Nanobody substitutions against an HTH LytTR-type domain-containing protein

The target is an HTH LytTR-type domain-containing protein from an unclassified Flavihumibacter.

Target sequence: MVTEELLIRNGKKWVVVPQTQIKYIVSENKLCKVVTATHEYLLSTPLQVLEADLPGHVFIKVHRSCIVAWSSITAITDSAIFIDKLELPVSRKILMDIKNRYQKKYY

Starting nanobody, numbered sequentially rather than by an antibody scheme: QVQLQESGGGLVQPGGSLRLSCAASGDIFKFFSMGWYRQSPGKQRELVATIVGKDFRMHVYSVKGRFTISRENAKNAWYLQMNSLKPEDTGVYYCHALSRDGEQSWGQGTQVTVSS

Structure prediction before any mutation:
Amino acid sequence: MVTEELLIRNGKKWVVVPQTQIKYIVSENKLCKVVTATHEYLLSTPLQVLEADLPGHVFIKVHRSCIVAWSSITAITDSAIFIDKLELPVSRKILMDIKNRYQKKYY
Amino acid sequence: QVQLQESGGGLVQPGGSLRLSCAASGDIFKFFSMGWYRQSPGKQRELVATIVGKDFRMHVYSVKGRFTISRENAKNAWYLQMNSLKPEDTGVYYCHALSRDGEQSWGQGTQVTVSS
């Protein structure tokens, strides 16, 4: 079964989280919080493991502690990205990388 | 089991300020993240601001520049400084913590009312 899903250990259970439901992932040390519209899941893994495992055409690392789903970015300014109502300040370099992805498709 | 208690809510005029406090009964170094949510009548509870670990802070757009989340490890507490309050900020504010072992804790809520 090859799927675009994460299997997340939560205590003694494994919870299936579709990648399409993930809005963003924030980390501290060896823990990551995976945030969806309805739930938050805590994983015992460093963010760099998730960064290597998640497809780059679906997710982008926007901060040393944060990965965001491309589909969850709703707006971009000169200093920040938006995930719904949440504003996340990002570096100029990250903004340029994000804009370059849309370079021939924005008007 | 860690218990959370909010304080600092109340009635304030538009343009006023309030400072919410969340006191934890235990060591907040056990928390992965700490935050504030709010709930307006007839709506679902929504995130207002969160701090992940030591200093990674996120705020919702509607409170940018007006609200600031902070933590004080020595007092096992975190705060929401609310400036330039608007009527749309009215609601019940809940503090929230996610422990590093995956447990969530919620406060009882404190009412914030912004009205003339």

All structures and binding effects described here are computed predictions, and none has been measured.

By the model's reckoning, the p.Arg100Ser variant is a weaker binder than the starting nanobody, which remains the incumbent, or best design so far. In CDR3, Arg100 forms a salt bridge with target Glu28 and rests against Leu31. Short, neutral serine only grazes Leu31 and Leu42, so lost charge pairing and reach probably explain the decline.

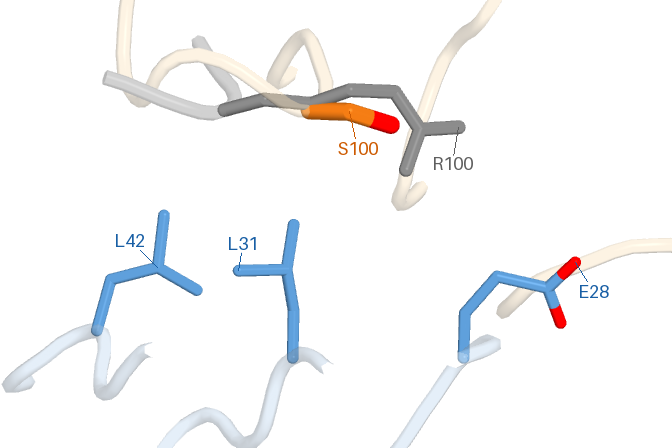
The p.Arg100Ser site near target Glu28, Leu31 and Leu42, with the old side chain gray, the new one orange and target residues blue. The close-ups each come from a single predicted structure, whose polar contacts are dashed; the description keeps to bonds found in a majority of the models.

Together, p.Phe32Leu and p.Ser33Ala in CDR1 seem to hurt predicted binding severely. The incumbent's Phe32 lies across target Val26, Ser27, Glu28, Leu31, Lys33 and Leu42, while its Ser33 scarcely reaches the target. The variant cannot be placed reliably. Losing the broad ring is a plausible cause, although neither substitution is isolated.

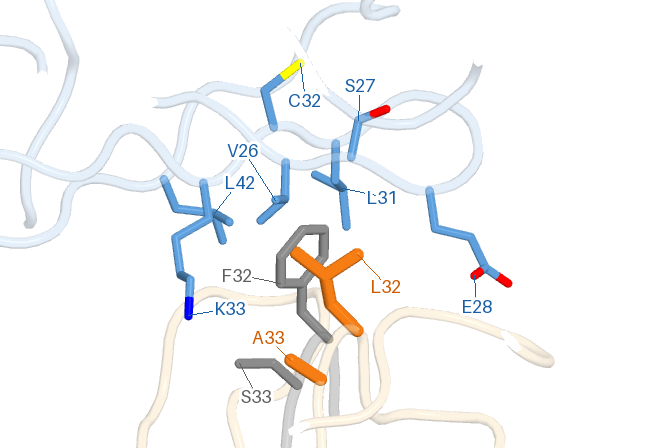
The p.Phe32Leu and p.Ser33Ala sites with target Val26 to Glu28, Leu31 to Lys33, and Leu42.

With p.Leu98Val and p.Arg100Ile in CDR3, the design likely ranks far below the incumbent as a binder. Leu98 leans on target Lys33, whereas the shorter valine holds no consistent contact. Isoleucine keeps the contact with target Leu31 but cannot pair with Glu28. Either loss may contribute.

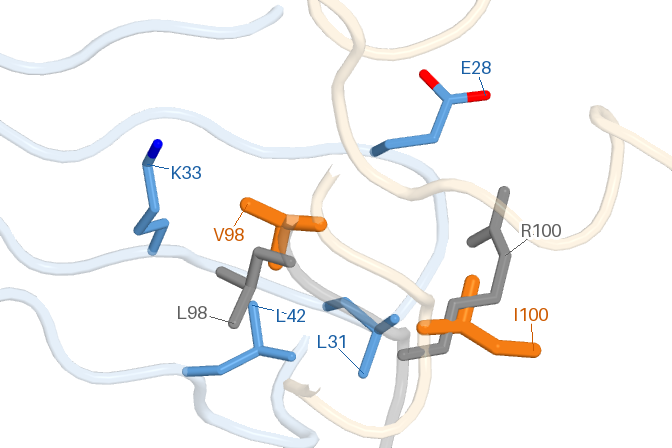
The p.Leu98Val and p.Arg100Ile sites with target Glu28, Leu31, Lys33 and Leu42.

The model rates the p.Ser33Ile variant a stronger binder, and it becomes the incumbent. Where serine only brushes target Lys33, isoleucine sits firmly against it. A lysine's long hydrocarbon stem can partner a nonpolar side chain, which may explain the gain. Binder Phe32 also picks up target Cys32, although it and binder Met58 lose Val26.

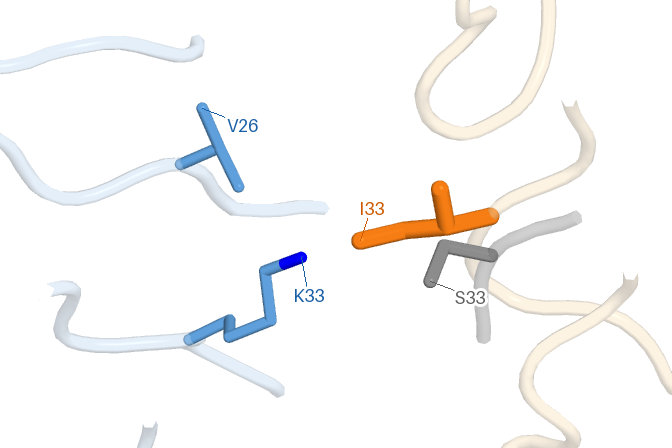
The p.Ser33Ile site with target Val26 and Lys33.

The p.Arg57Thr substitution in CDR2 seems to do nothing for predicted binding and is not kept. Both side chains make only marginal contact with target Pro89, suggesting that the charge and length of arginine matter little here.

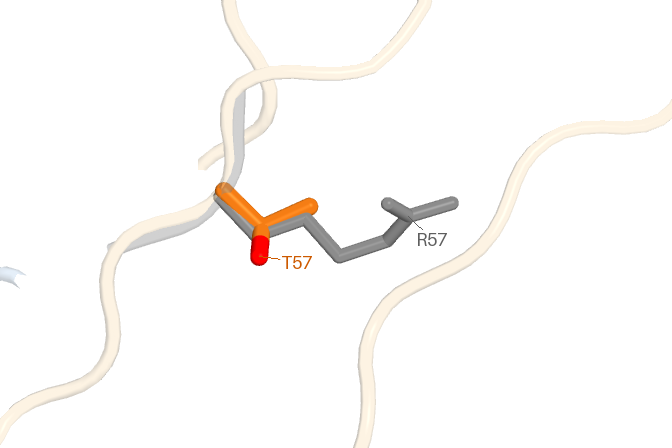
The p.Arg57Thr site, with no target residue close enough to draw.

With p.Ile33Leu, p.Phe56Val and p.Arg100Ile, predicted binding falls far below the incumbent's. Leucine at binder position 33 nearly loses target Lys33. In CDR2, Phe56 covers target Val26, His63, Ser65 and Cys66, of which valine retains only His63. Ile100 meets target Ser44 in place of Glu28 and Leu31. With all three sites altered, the cost cannot be assigned to one.

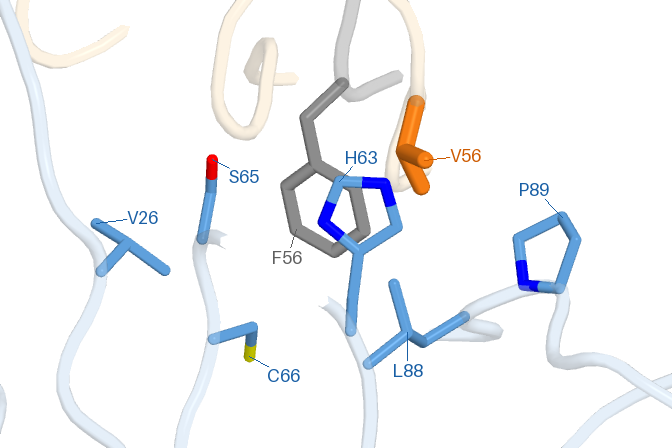
The p.Phe56Val site with target Val26, His63, Ser65, Cys66, Leu88 and Pro89.

By the model's reckoning, the variant carrying p.Phe31His and p.Phe32Gln is a weaker binder than the incumbent. Binder position 31 has little contact before or after. Glutamine at position 32, however, reduces the ring's extensive footprint to a light touch on target Glu28. The pose shifts, and the salt bridge from binder Asp55 to target Arg64 disappears. Ring loss is again a suspect, though not tested alone.

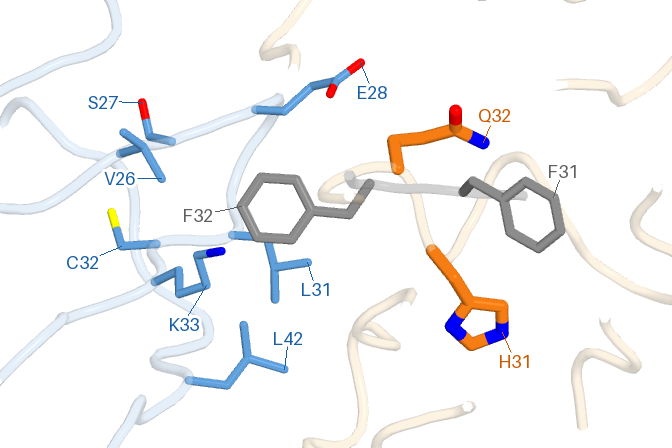
The p.Phe31His and p.Phe32Gln sites with target Val26 to Glu28, Leu31 to Lys33, and Leu42.

The combination of p.Phe56Arg, p.His59Tyr and p.Arg100Gln seems to hurt greatly, and the model finds no dependable binding arrangement. It puts a charge on the patch that Phe56 covers and removes the positive partner of target Glu28. Binder His59 bonds to target Glu87 through the backbone, which tyrosine could in principle preserve, but the individual effects are unresolved.

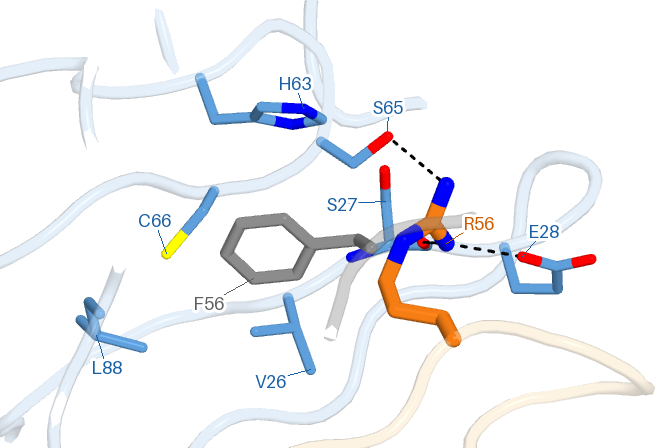
The p.Phe56Arg site with target Val26 to Glu28, His63, Ser65, Cys66 and Leu88.

With p.Glu103Asp and p.Gln104Phe in CDR3, the design likely ranks above the incumbent as a binder, and replaces it. Neither original residue engages the target consistently. Asp103 just reaches target Leu42, while Phe104 lies against Lys33, Glu40 and Tyr41. The pose shifts: binder Phe32 trades target Ser27, Cys32 and Lys33 for Asn29, and binder Ile33 gains Val26 and Ser27. The added aromatic surface is an attractive explanation, but the gain belongs to the pair.

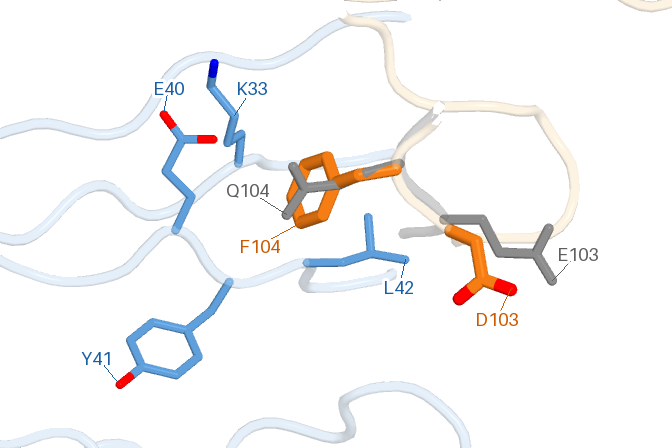
The p.Glu103Asp and p.Gln104Phe sites with target Lys33, Glu40, Tyr41 and Leu42, the old binder laid onto the new pose.

The model finds the p.Asp101Gly variant about as good a binder as the incumbent, which stays. Neither residue at this CDR3 position has a lasting target contact, consistent with a dispensable side chain.

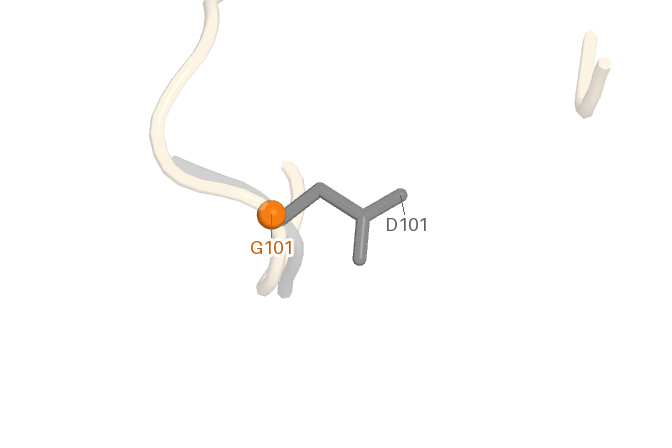
The p.Asp101Gly site, with no target residue near enough to show.

The p.Phe56Ile substitution seems to hurt predicted binding badly. Phe56 now spans target His63, Cys66 and Pro89, whereas isoleucine touches His63 and Ser65. Binder Ile33 also loses target Val26 and Ser27, and a restored salt bridge from binder Asp55 to target Arg64 does not compensate. Hydrophobicity alone appears insufficient here, and the ring's flat shape probably matters.

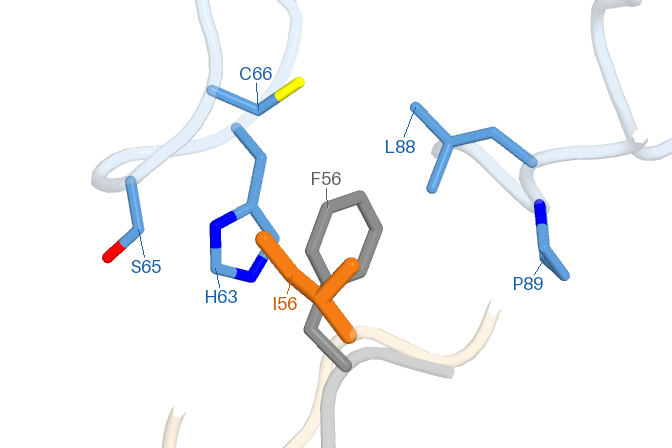
The p.Phe56Ile site with target His63, Ser65, Cys66, Leu88 and Pro89.

With p.Phe32His, the design likely ranks alongside the incumbent as a binder and is not adopted. Phenylalanine contacts target Glu28, Asn29 and Leu31. Histidine gives up Leu31 but stays against the other two and hydrogen-bonds to both. In this pose, a polar ring apparently makes an even trade.

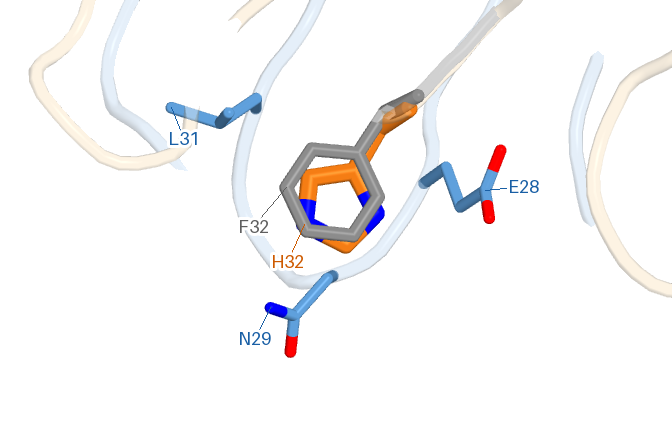
The p.Phe32His site with target Glu28, Asn29 and Leu31.

By the model's reckoning, the variant with p.Phe31Val, p.Ser99Ala and p.Asp101Gly is a stronger binder, and all three substitutions enter the incumbent. Binder positions 31 and 101 stay clear of the target, and position 99 only skims target Leu31 before and after. The contacts do not explain the gain, and p.Asp101Gly alone is predicted to be neutral.

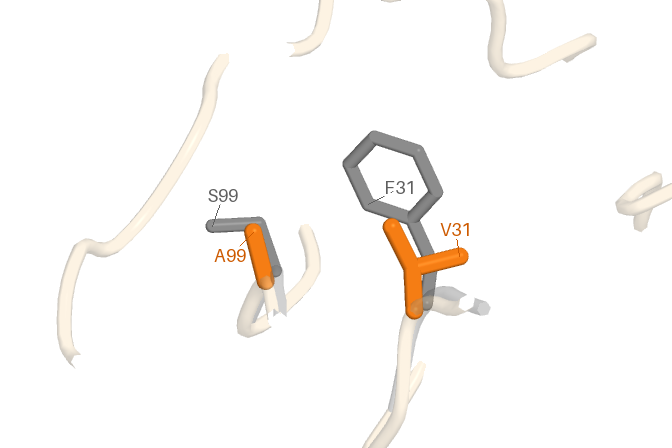
The p.Phe31Val and p.Ser99Ala sites, with no target residue close enough to draw.

Combining p.Phe56Leu, p.Leu98Asn and p.Arg100Lys seems to hurt predicted binding. Leu56 keeps target His63 but exchanges Cys66 and Pro89 for Leu88. Leu98 covers target Leu31, Lys33 and Leu42, while asparagine drops Leu31 and hydrogen-bonds to Lys33. Arg100 is by now peripheral, and lysine sits more closely against target Leu31. The new contacts apparently fail to offset the losses, which include binder Tyr37's hydrogen bond to target Glu40.

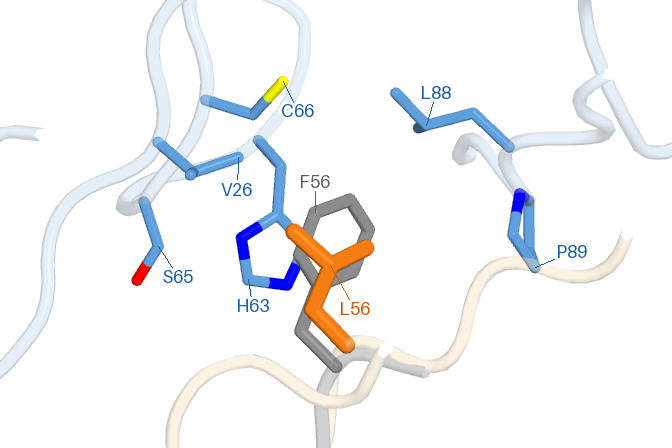
The p.Phe56Leu site with target Val26, His63, Ser65, Cys66, Leu88 and Pro89.

With the reversion p.Ile33Ser, the design likely ranks far below the incumbent as a binder. Isoleucine fits against target Val26, Ser27, Glu28 and Lys33, and its backbone bonds to Glu28. Serine offers only a hydrogen bond to Lys33. Binder Tyr37 and Gly53 also lose their bonds to target Glu40 and Glu28, respectively, suggesting that isoleucine's bulk helps seat the surrounding interface.

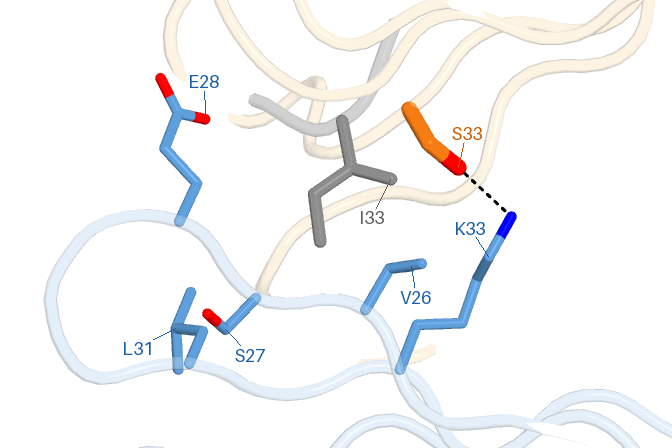
The p.Ile33Ser site with target Val26, Ser27, Glu28, Leu31 and Lys33.

The model makes the p.Phe56Gly variant a much weaker binder than the incumbent and cannot settle on a pose. Glycine leaves no side chain to cover target His63, Cys66 and Pro89, and may also loosen CDR2. This supports an anchoring role for the ring.

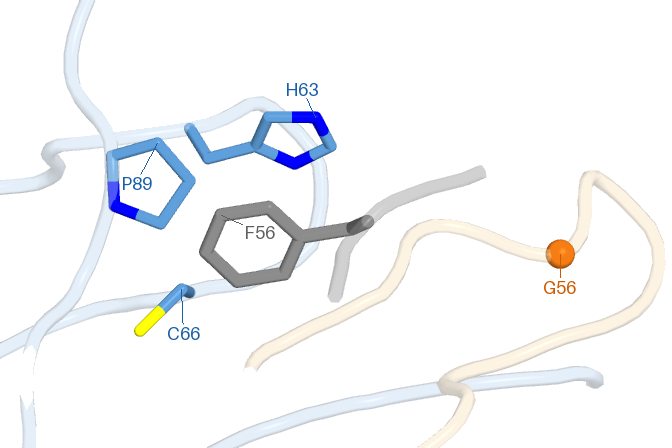
The p.Phe56Gly site with target His63, Cys66 and Pro89, the variant laid onto the earlier design's pose.

The pairing of p.Phe56Leu and p.Phe104Gln seems to hurt predicted binding sharply. Leu56 again reaches target His63 and Leu88 without Cys66 or Pro89. Phe104 covers target Lys33, Glu40, Tyr41 and Leu42, whereas glutamine merely grazes Glu40. Both lost rings may contribute, in unknown proportions.

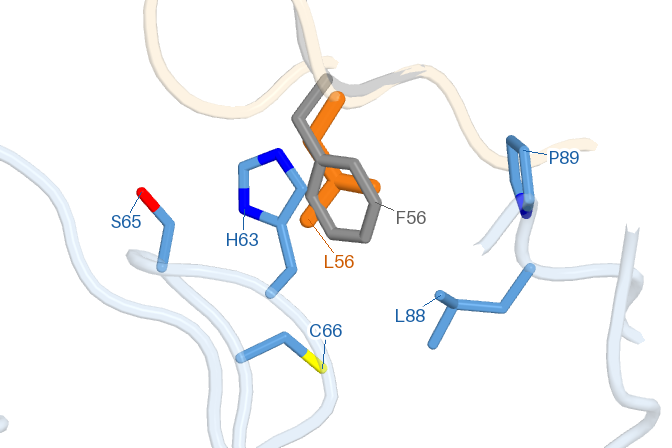
The p.Phe56Leu site with target His63, Ser65, Cys66, Leu88 and Pro89.

The best design overall carries p.Phe31Val, p.Ser33Ile, p.Ser99Ala, p.Asp101Gly, p.Glu103Asp and p.Gln104Phe. It has a confidently modelled interface and is predicted to bind far better than the starting nanobody.

Final sequence: QVQLQESGGGLVQPGGSLRLSCAASGDIFKVFIMGWYRQSPGKQRELVATIVGKDFRMHVYSVKGRFTISRENAKNAWYLQMNSLKPEDTGVYYCHALARGGDFSWGQGTQVTVSS

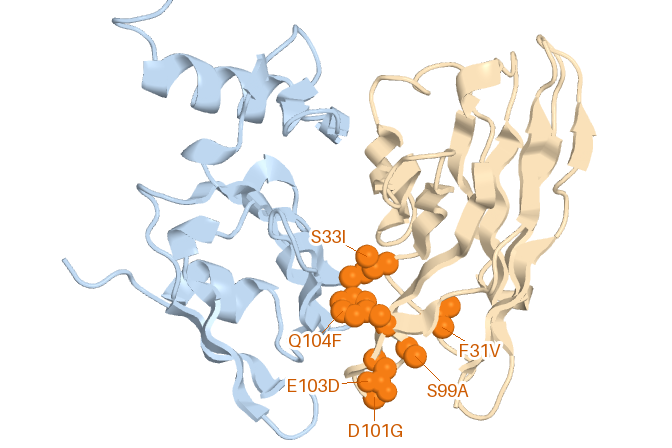
The final complex, with the target pale blue, the binder pale orange and side chains that differ from the start as orange spheres.

Against this target, the predictions favor substantial nonpolar side chains laid over its strands. The clearest preferences are binder Ile33 against target Val26 to Glu28 and Lys33, and binder Phe56 against target His63, Cys66 and Pro89. Binder position 32 appears to suit a ring, either phenylalanine or histidine, beside target Glu28 and Asn29. Binder Leu98 and Phe104 are favored around target Lys33 and Leu42, although their evidence comes from combined substitutions.

Polar contacts complete the modelled interface. Binder His59 and Tyr61 pair through the backbone with target Glu87 and Lys85, binder Lys64 and Arg71 form salt bridges with target Glu87 and Glu28, and binder Tyr37 and His96 hydrogen-bond to target Glu40. None of these is tested alone. Binder Arg100 is favored over serine in the starting pose but later makes little contact, and positions 57 and 101 tolerate the substitutions tried. The predictions argue most strongly against replacing the ring at binder position 56, even with another hydrophobic residue, and against trading the packing of binder Ile33 for a small polar side chain.